This site on NrdH-redoxin, from an Asgard group organism, poses a mixed chemical problem. A helix carries hydrophobic side chains right beside acidic ones, and the neighboring loops expose backbone groups that need hydrogen-bond partners once water is displaced. The binder here is an antibody Fv.

Target: MKVEVYTAPEDPNSDQLKEFLENRGVNYEEKCVVTQPELFDELVGRTGQGSVPACIVEGDIFVGFDSRVKRRLTQALDNNR

Starting design: VH: QVQLVQSGAEVKKPGSSVKVSCKASGGNANFLLLSWVRQAPGQGLEWMGWIIGGSGRTNYAQKFQGRVIITADESSNTAYMELNSLKSEDTAVYYCAKSELLPDPEQGIQSLISFVIWGQGTMVTVSS VL: DIVLTQTPLSLPVSLGDQASISCRSSQSLVNSNGNNMLHWYLQKPGQSPKLLIYKASNRFSGVPDRFSGSGSGTDFTLKISRVEAEDLGVYFCSQDFSFYHFTFGAGTKLELK

Computed backbone of the complex, before any changes:
Amino acid sequence: MKVEVYTAPEDPNSDQLKEFLENRGVNYEEKCVVTQPELFDELVGRTGQGSVPACIVEGDIFVGFDSRVKRRLTQALDNNR
Amino acid sequence: QVQLVQSGAEVKKPGSSVKVSCKASGGNANFLLLSWVRQAPGQGLEWMGWIIGGSGRTNYAQKFQGRVIITADESSNTAYMELNSLKSEDTAVYYCAKSELLPDPEQGIQSLISFVIWGQGTMVTVSS
Amino acid sequence: DIVLTQTPLSLPVSLGDQASISCRSSQSLVNSNGNNMLHWYLQKPGQSPKLLIYKASNRFSGVPDRFSGSGSGTDFTLKISRVEAEDLGVYFCSQDFSFYHFTFGAGTKLELK
């Protein structure tokens, strides 16, 4: 299962998304758009917006990390296991 | 706090070129996305184009396509806007403007907002 | 291109008045997360523009609470509850909904009667 996470430093929502994935034992690739600005171009191209955090699970796109996104993301992670 | 400092005022002849610099300093000076915006005397704001930091990819407003070149030097945190084949109608104040990720804690998101930090402006006068 | 139409173009006021400025977009500015990508700026004479309100209703850091933004989709409003002298200048709306072409409204000049 391929999981990619776009983040920014000092962003509580990015931290919470990473913690959520780690607590579920999910391996992910972190892509910090501030420390590597070329990843920001990639983020815009893939999501259509300049928003963080963003999570991509096998091509499915999840932007932000609130209770709705968490529920949808949980389903996507379980469906790929 | 991030600041943008632009190069000084310029007086140019029609048909020449101008290159304006914009240096970012302080705070997190990485551009993410940096735009150039101009304002003719007594007129509104006109977006000219942007550059994405890191990749160097640019996008220009159609009106300026073929006359504007936006570049960046990541090692010095400096962006440049070059405008060629100047006409008197190009007399304006030229601004650089840096994007920032701004929070929306209710949605668990930070959004890129394109014109958050502005340079002081550079007056370019085109006259014979 | 997304056209932003501001009304009025000139708004004469007395200090202490309420002020209301409209921005209408030629198309919806709502992104896939439900965010309105419409922002408000103030440009005082001889100065660079300054961000006031982002995503229709969020006040930028340091902006007084007499400024408020509202609206969704295509119709947006900036309100000033009690105009102060420091609020005089030109107000612009802008959109960055489309990363391929950013646009500004023509501006609304807030000036003394």

All structures and binding outcomes are computed predictions, untested by experiment. Numbering is sequential along each chain, with no antibody scheme. Binder residues are marked VH or VL, and unmarked residues are the target's. Each candidate is built from and compared with the reference, the best design so far.

## Candidate 1: VH N30D

VH Asn30 hydrogen-bonds to the Val34 backbone and rests against Pro37. So here's the deal with N30D: it is predicted to bind worse, and is dropped. Both contacts disappear, possibly because aspartate lacks the amide's hydrogen-bond donor.

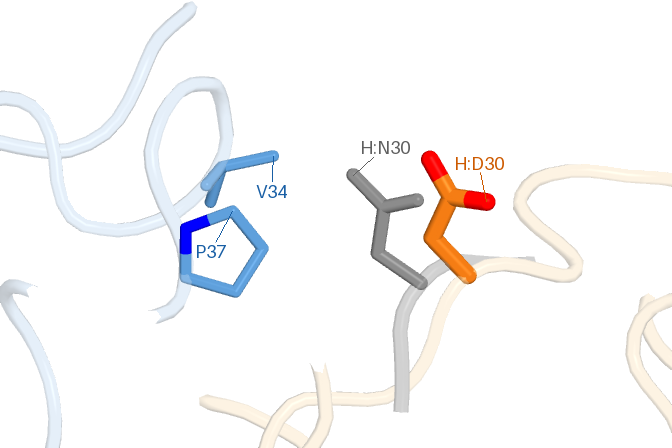
VH N30D near Val34 and Pro37, with the old side chain gray, the new one orange and target residues blue. In every panel, a dashed line is a polar contact in that particular model; the description keeps to bonds found in a majority of the models.

## Candidate 2: VL N33G

VL Asn33 hydrogen-bonds to Gln49 and the Val63 backbone, and leans on Val63. Predicted engagement intensifies with N33G, which becomes the reference. Glycine only grazes Gln49, but VH Leu32 gains Val34 and Pro37, and the VH Gly108 backbone bonds to Asn13. Despite losses at VH Asn30 and VH Ser55, the Fv may settle more favorably.

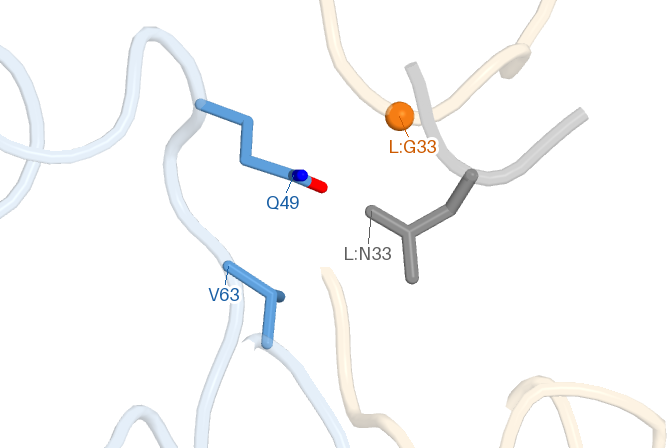
VL N33G with Gln49 and Val63.

## Candidate 3: VH G108V and L112Y

VH Gly108 bonds through its backbone to Asn13 and Phe65, while VH Leu112 contacts Phe40 and pairs with the Gly50 backbone. When you put both mutations in, predicted affinity falls sharply, so the reference stays. No reliable pose emerges, leaving crowding at either position as a guess.

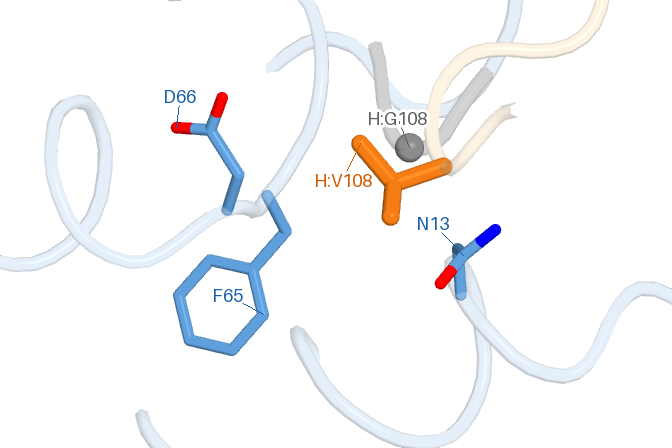
VH G108V with Asn13, Phe65 and Asp66.

## Candidate 4: VH I52L and I109Y

VH Ile52 skims Pro37, Glu38 and Asp41, and VH Ile109 sits against Ser51 and Val63. Incorporating the pair is expected to boost affinity, and both carry forward. Leucine nestles against Pro37 and Glu38, tyrosine adds Gly64, and VL Asn35 bonds to Gln49. Closer packing probably helps, though either mutation could be responsible.

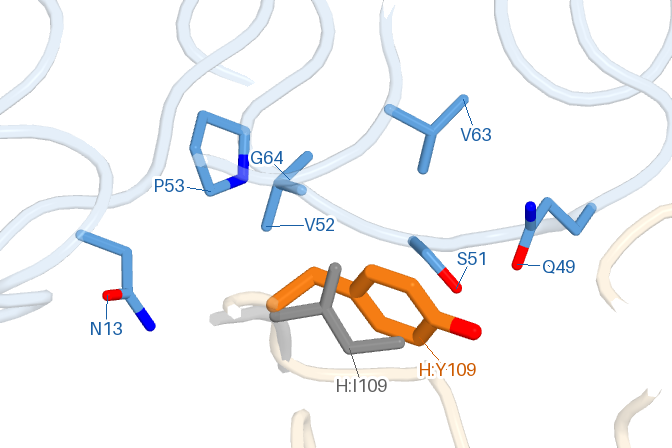
VH I109Y with Ser51, Val63 and Gly64.

## Candidate 5: VH L52F and L101Q

VH Leu52 lies on Pro37 and Glu38, and VH Leu101 on Phe40 and Val52. For predicted binding, this pair is highly detrimental, and it is discarded. There is no trustworthy pose to inspect. Phenylalanine may be too bulky, or glutamine too polar for its hydrophobic neighbors.

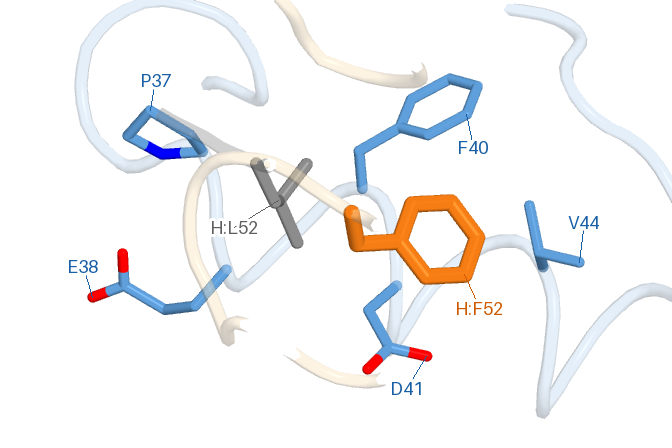
VH L52F with Pro37, Glu38 and Phe40.

## Candidate 6: VH G108R and VL Y100N

VH Gly108 bonds to Asn13 and Phe65, whereas VL Tyr100 has no lasting contact. Modelled in complex, this variant is seemingly a much weaker binder, so neither mutation stays. Arginine keeps the Phe65 bond and forms a salt bridge with Asp66, but VH Leu32 loses Val34 and VH Leu52 leaves Pro37 and Glu38. Fitting arginine may displace the other loops.

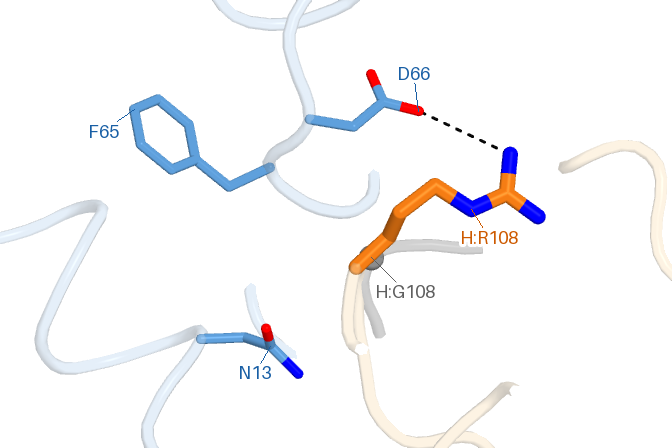
VH G108R with Asn13, Phe65 and Asp66.

## Candidate 7: VH G53Y and G108I

VH Gly53 brushes Pro37 and Glu38, and VH Gly108 has its backbone bonds to Asn13 and Phe65. Here's the deal: predicted binding is far worse, and the reference stands. Tyrosine hardly reaches Pro37, while isoleucine contacts Gly64 and Asp66. The losses seen in candidate 6 recur, suggesting a shared cost of replacing VH Gly108.

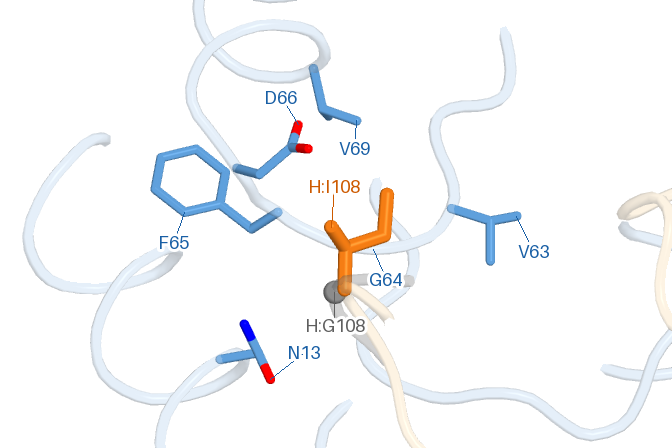
VH G108I with Gly64, Phe65 and Asp66.

## Candidate 8: VH Y109M and Q110L

VH Tyr109 covers Ser51, Val63 and Gly64, and VH Gln110 hydrogen-bonds to Asp11 and the Val52 backbone. Modelled engagement intensifies, making this the reference. Methionine retains Val63 and Gly64, while leucine keeps the backbone bond and presses against Asp11 and Val52. VH Leu52 trades Pro37 and Glu38 for Phe40, which VH Leu33 also reaches. Added hydrophobic burial plausibly outweighs the lost Asp11 bond.

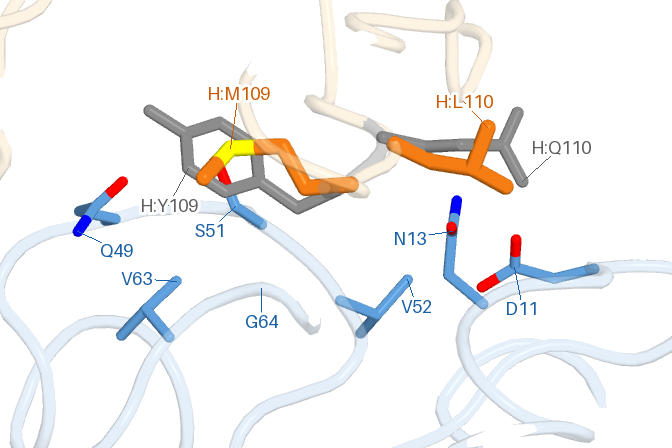
VH Y109M and Q110L with Asp11, Val52, Val63 and Gly64.

## Candidate 9: VH L32F and R57Y

VH Leu32 touches Pro37, and VH Arg57 forms a salt bridge with Asp41. When you put in both aromatics, computed affinity plunges, and they are dropped. Phenylalanine reaches Val33, Val34 and Phe40, but tyrosine finds no stable partner. Losing the bridge, plus Phe40 packing by VH Leu33 and VH Leu52, likely costs more than phenylalanine adds.

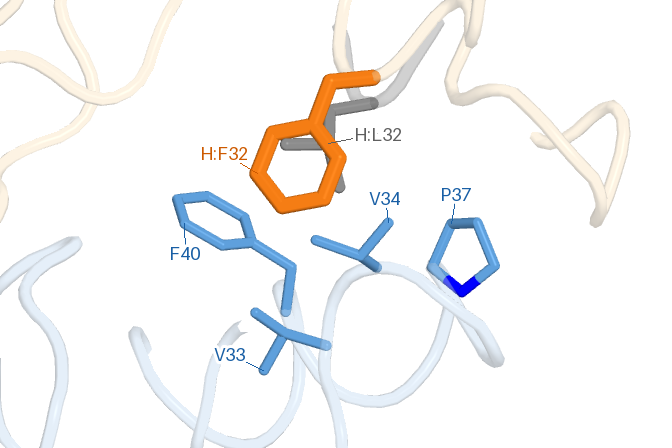
VH L32F with Val33, Val34, Pro37 and Phe40.

## Candidate 10: VH R57W

Here only VH Arg57, the salt-bridge partner of Asp41, changes. For predicted binding, R57W is strongly detrimental, so arginine stays. Tryptophan scarcely meets Asp41, and the same Phe40 contacts vanish. A new hydrogen bond from VL Tyr100 to Asp41 apparently cannot compensate.

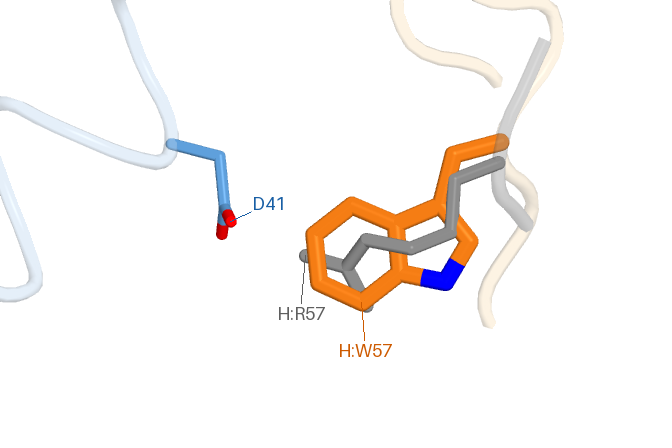
VH R57W with Asp41.

## Candidate 11: VH N28F

VH Asn28 just reaches Val34. The modelled N28F variant seems about equal as a binder and is not adopted. Phenylalanine makes no persistent contact, suggesting a peripheral position. Gains at VH Asn30 and VH Phe31 may offset VH Leu101 leaving Val52.

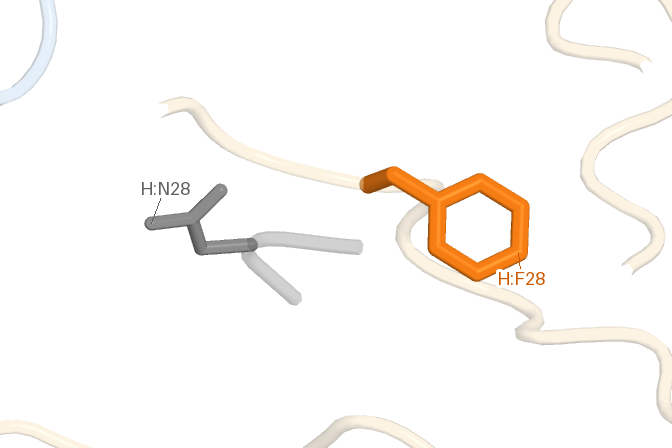
VH N28F, with the old binder overlaid on the new pose and no target residue close enough to draw.

## Candidate 12: VH G108R and L110F

VH Gly108 pairs with the Phe65 backbone, and VH Leu110 contacts Asp11 and Val52. The deal with this variant is much worse predicted binding, so it is set aside. Arginine adds bonds to Gln16 and Phe65, yet phenylalanine loses Val52 packing and VH Met109 loses Val63. Those valine contacts may matter more than extra polar bonds.

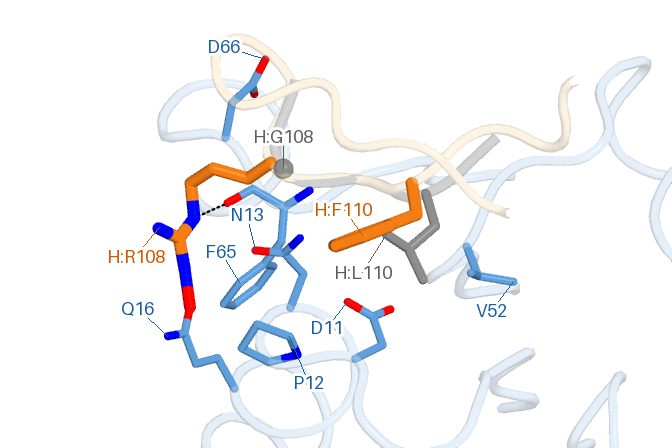
VH G108R and L110F with Asp11, Gln16, Val52 and Phe65.

## Candidate 13: VH S111G and VL N35T

VH Ser111 hydrogen-bonds to Ser51, and VL Asn35 now only grazes Gln49. Predicted engagement wanes dramatically, leaving the reference unchanged. The Ser51 bond disappears, threonine has no steady partner, and VH Leu101 loses Val52. Glycine may also loosen CDR-H3, although its effect is not isolated.

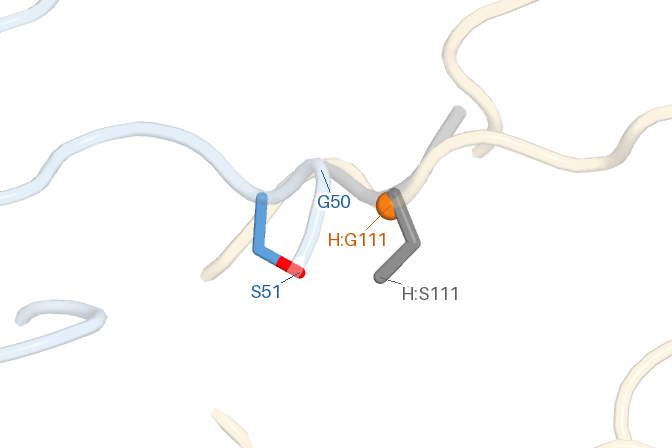
VH S111G with Gly50 and Ser51.

## Candidate 14: VH L32N and VL N31D

VH Leu32 rests on Pro37, and VL Asn31 skims Gly48 and Gln49. When you put these mutations in, predicted affinity roughly holds, and neither is kept. Asparagine contacts Phe40, while aspartate remains marginal. VH Leu52 shifts from Phe40 to Pro37 and Glu38, in what looks like an even exchange.

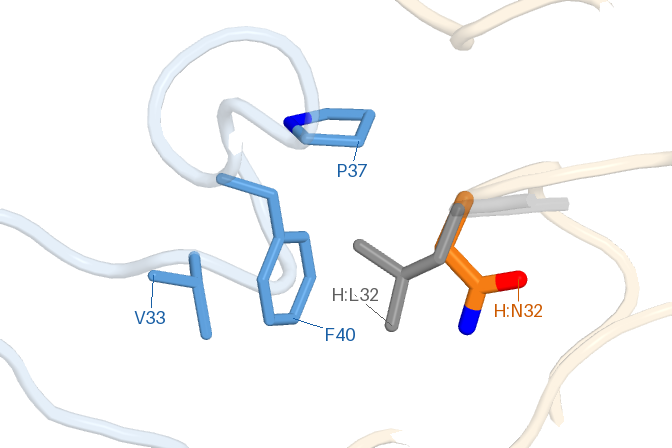
VH L32N with Val33, Pro37 and Phe40.

## Candidate 15: VH S55R and R57P

VH Ser55 lightly touches Glu38, and VH Arg57 bridges to Asp41. Incorporating both mutations is expected to leave affinity about the same, so the reference remains. The new arginine finds no lasting partner, but proline and VH Leu52 contact Glu38, and VH Leu32 gains Val34 and Phe40. This packing may compensate for the missing salt bridge.

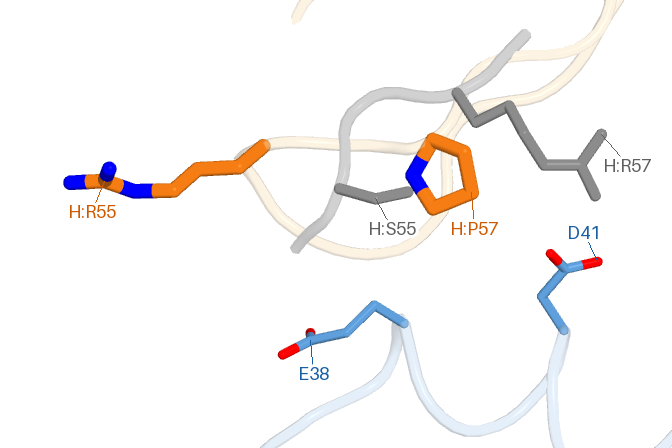
VH R57P and S55R with Glu38 and Asp41.

## What the predictions favor

Candidate 8 is the overall best, with a confidently modelled interface and far better predicted binding than the start. It carries VL N33G and VH I52L, I109M and Q110L.

Final design: VH: QVQLVQSGAEVKKPGSSVKVSCKASGGNANFLLLSWVRQAPGQGLEWMGWILGGSGRTNYAQKFQGRVIITADESSNTAYMELNSLKSEDTAVYYCAKSELLPDPEQGMLSLISFVIWGQGTMVTVSS VL: DIVLTQTPLSLPVSLGDQASISCRSSQSLVNSGGNNMLHWYLQKPGQSPKLLIYKASNRFSGVPDRFSGSGSGTDFTLKISRVEAEDLGVYFCSQDFSFYHFTFGAGTKLELK

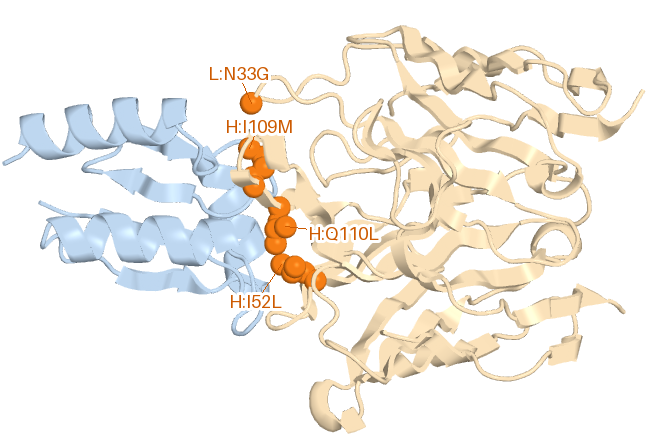
The final complex, with the target pale blue, the binder pale orange and side chains that differ from the start as orange spheres.

The predictions favor a CDR-H3 that pairs backbone to backbone with the target: VH Gly108 with Phe65, VH Leu110 with Val52 and VH Leu112 with Gly50, supported by VH Ser111 bonding to Ser51. Around this, they favor flexible hydrophobic side chains, with VH Met109 on Val63, and VH Leu101 and VH Leu110 on Val52. On the helix, VH leucines 33, 52 and 112 and VL Phe99 surround Phe40, while VH Arg57 balances Asp41. At VL position 33, glycine beats an asparagine that makes more contacts.

They argue against aromatics at VH position 57, though the salt bridge seems replaceable when other packing compensates. They also discourage replacing VH Gly108: every such candidate fares far worse, although each carries a second mutation. Judge any new contact by what it costs across the rest of the interface.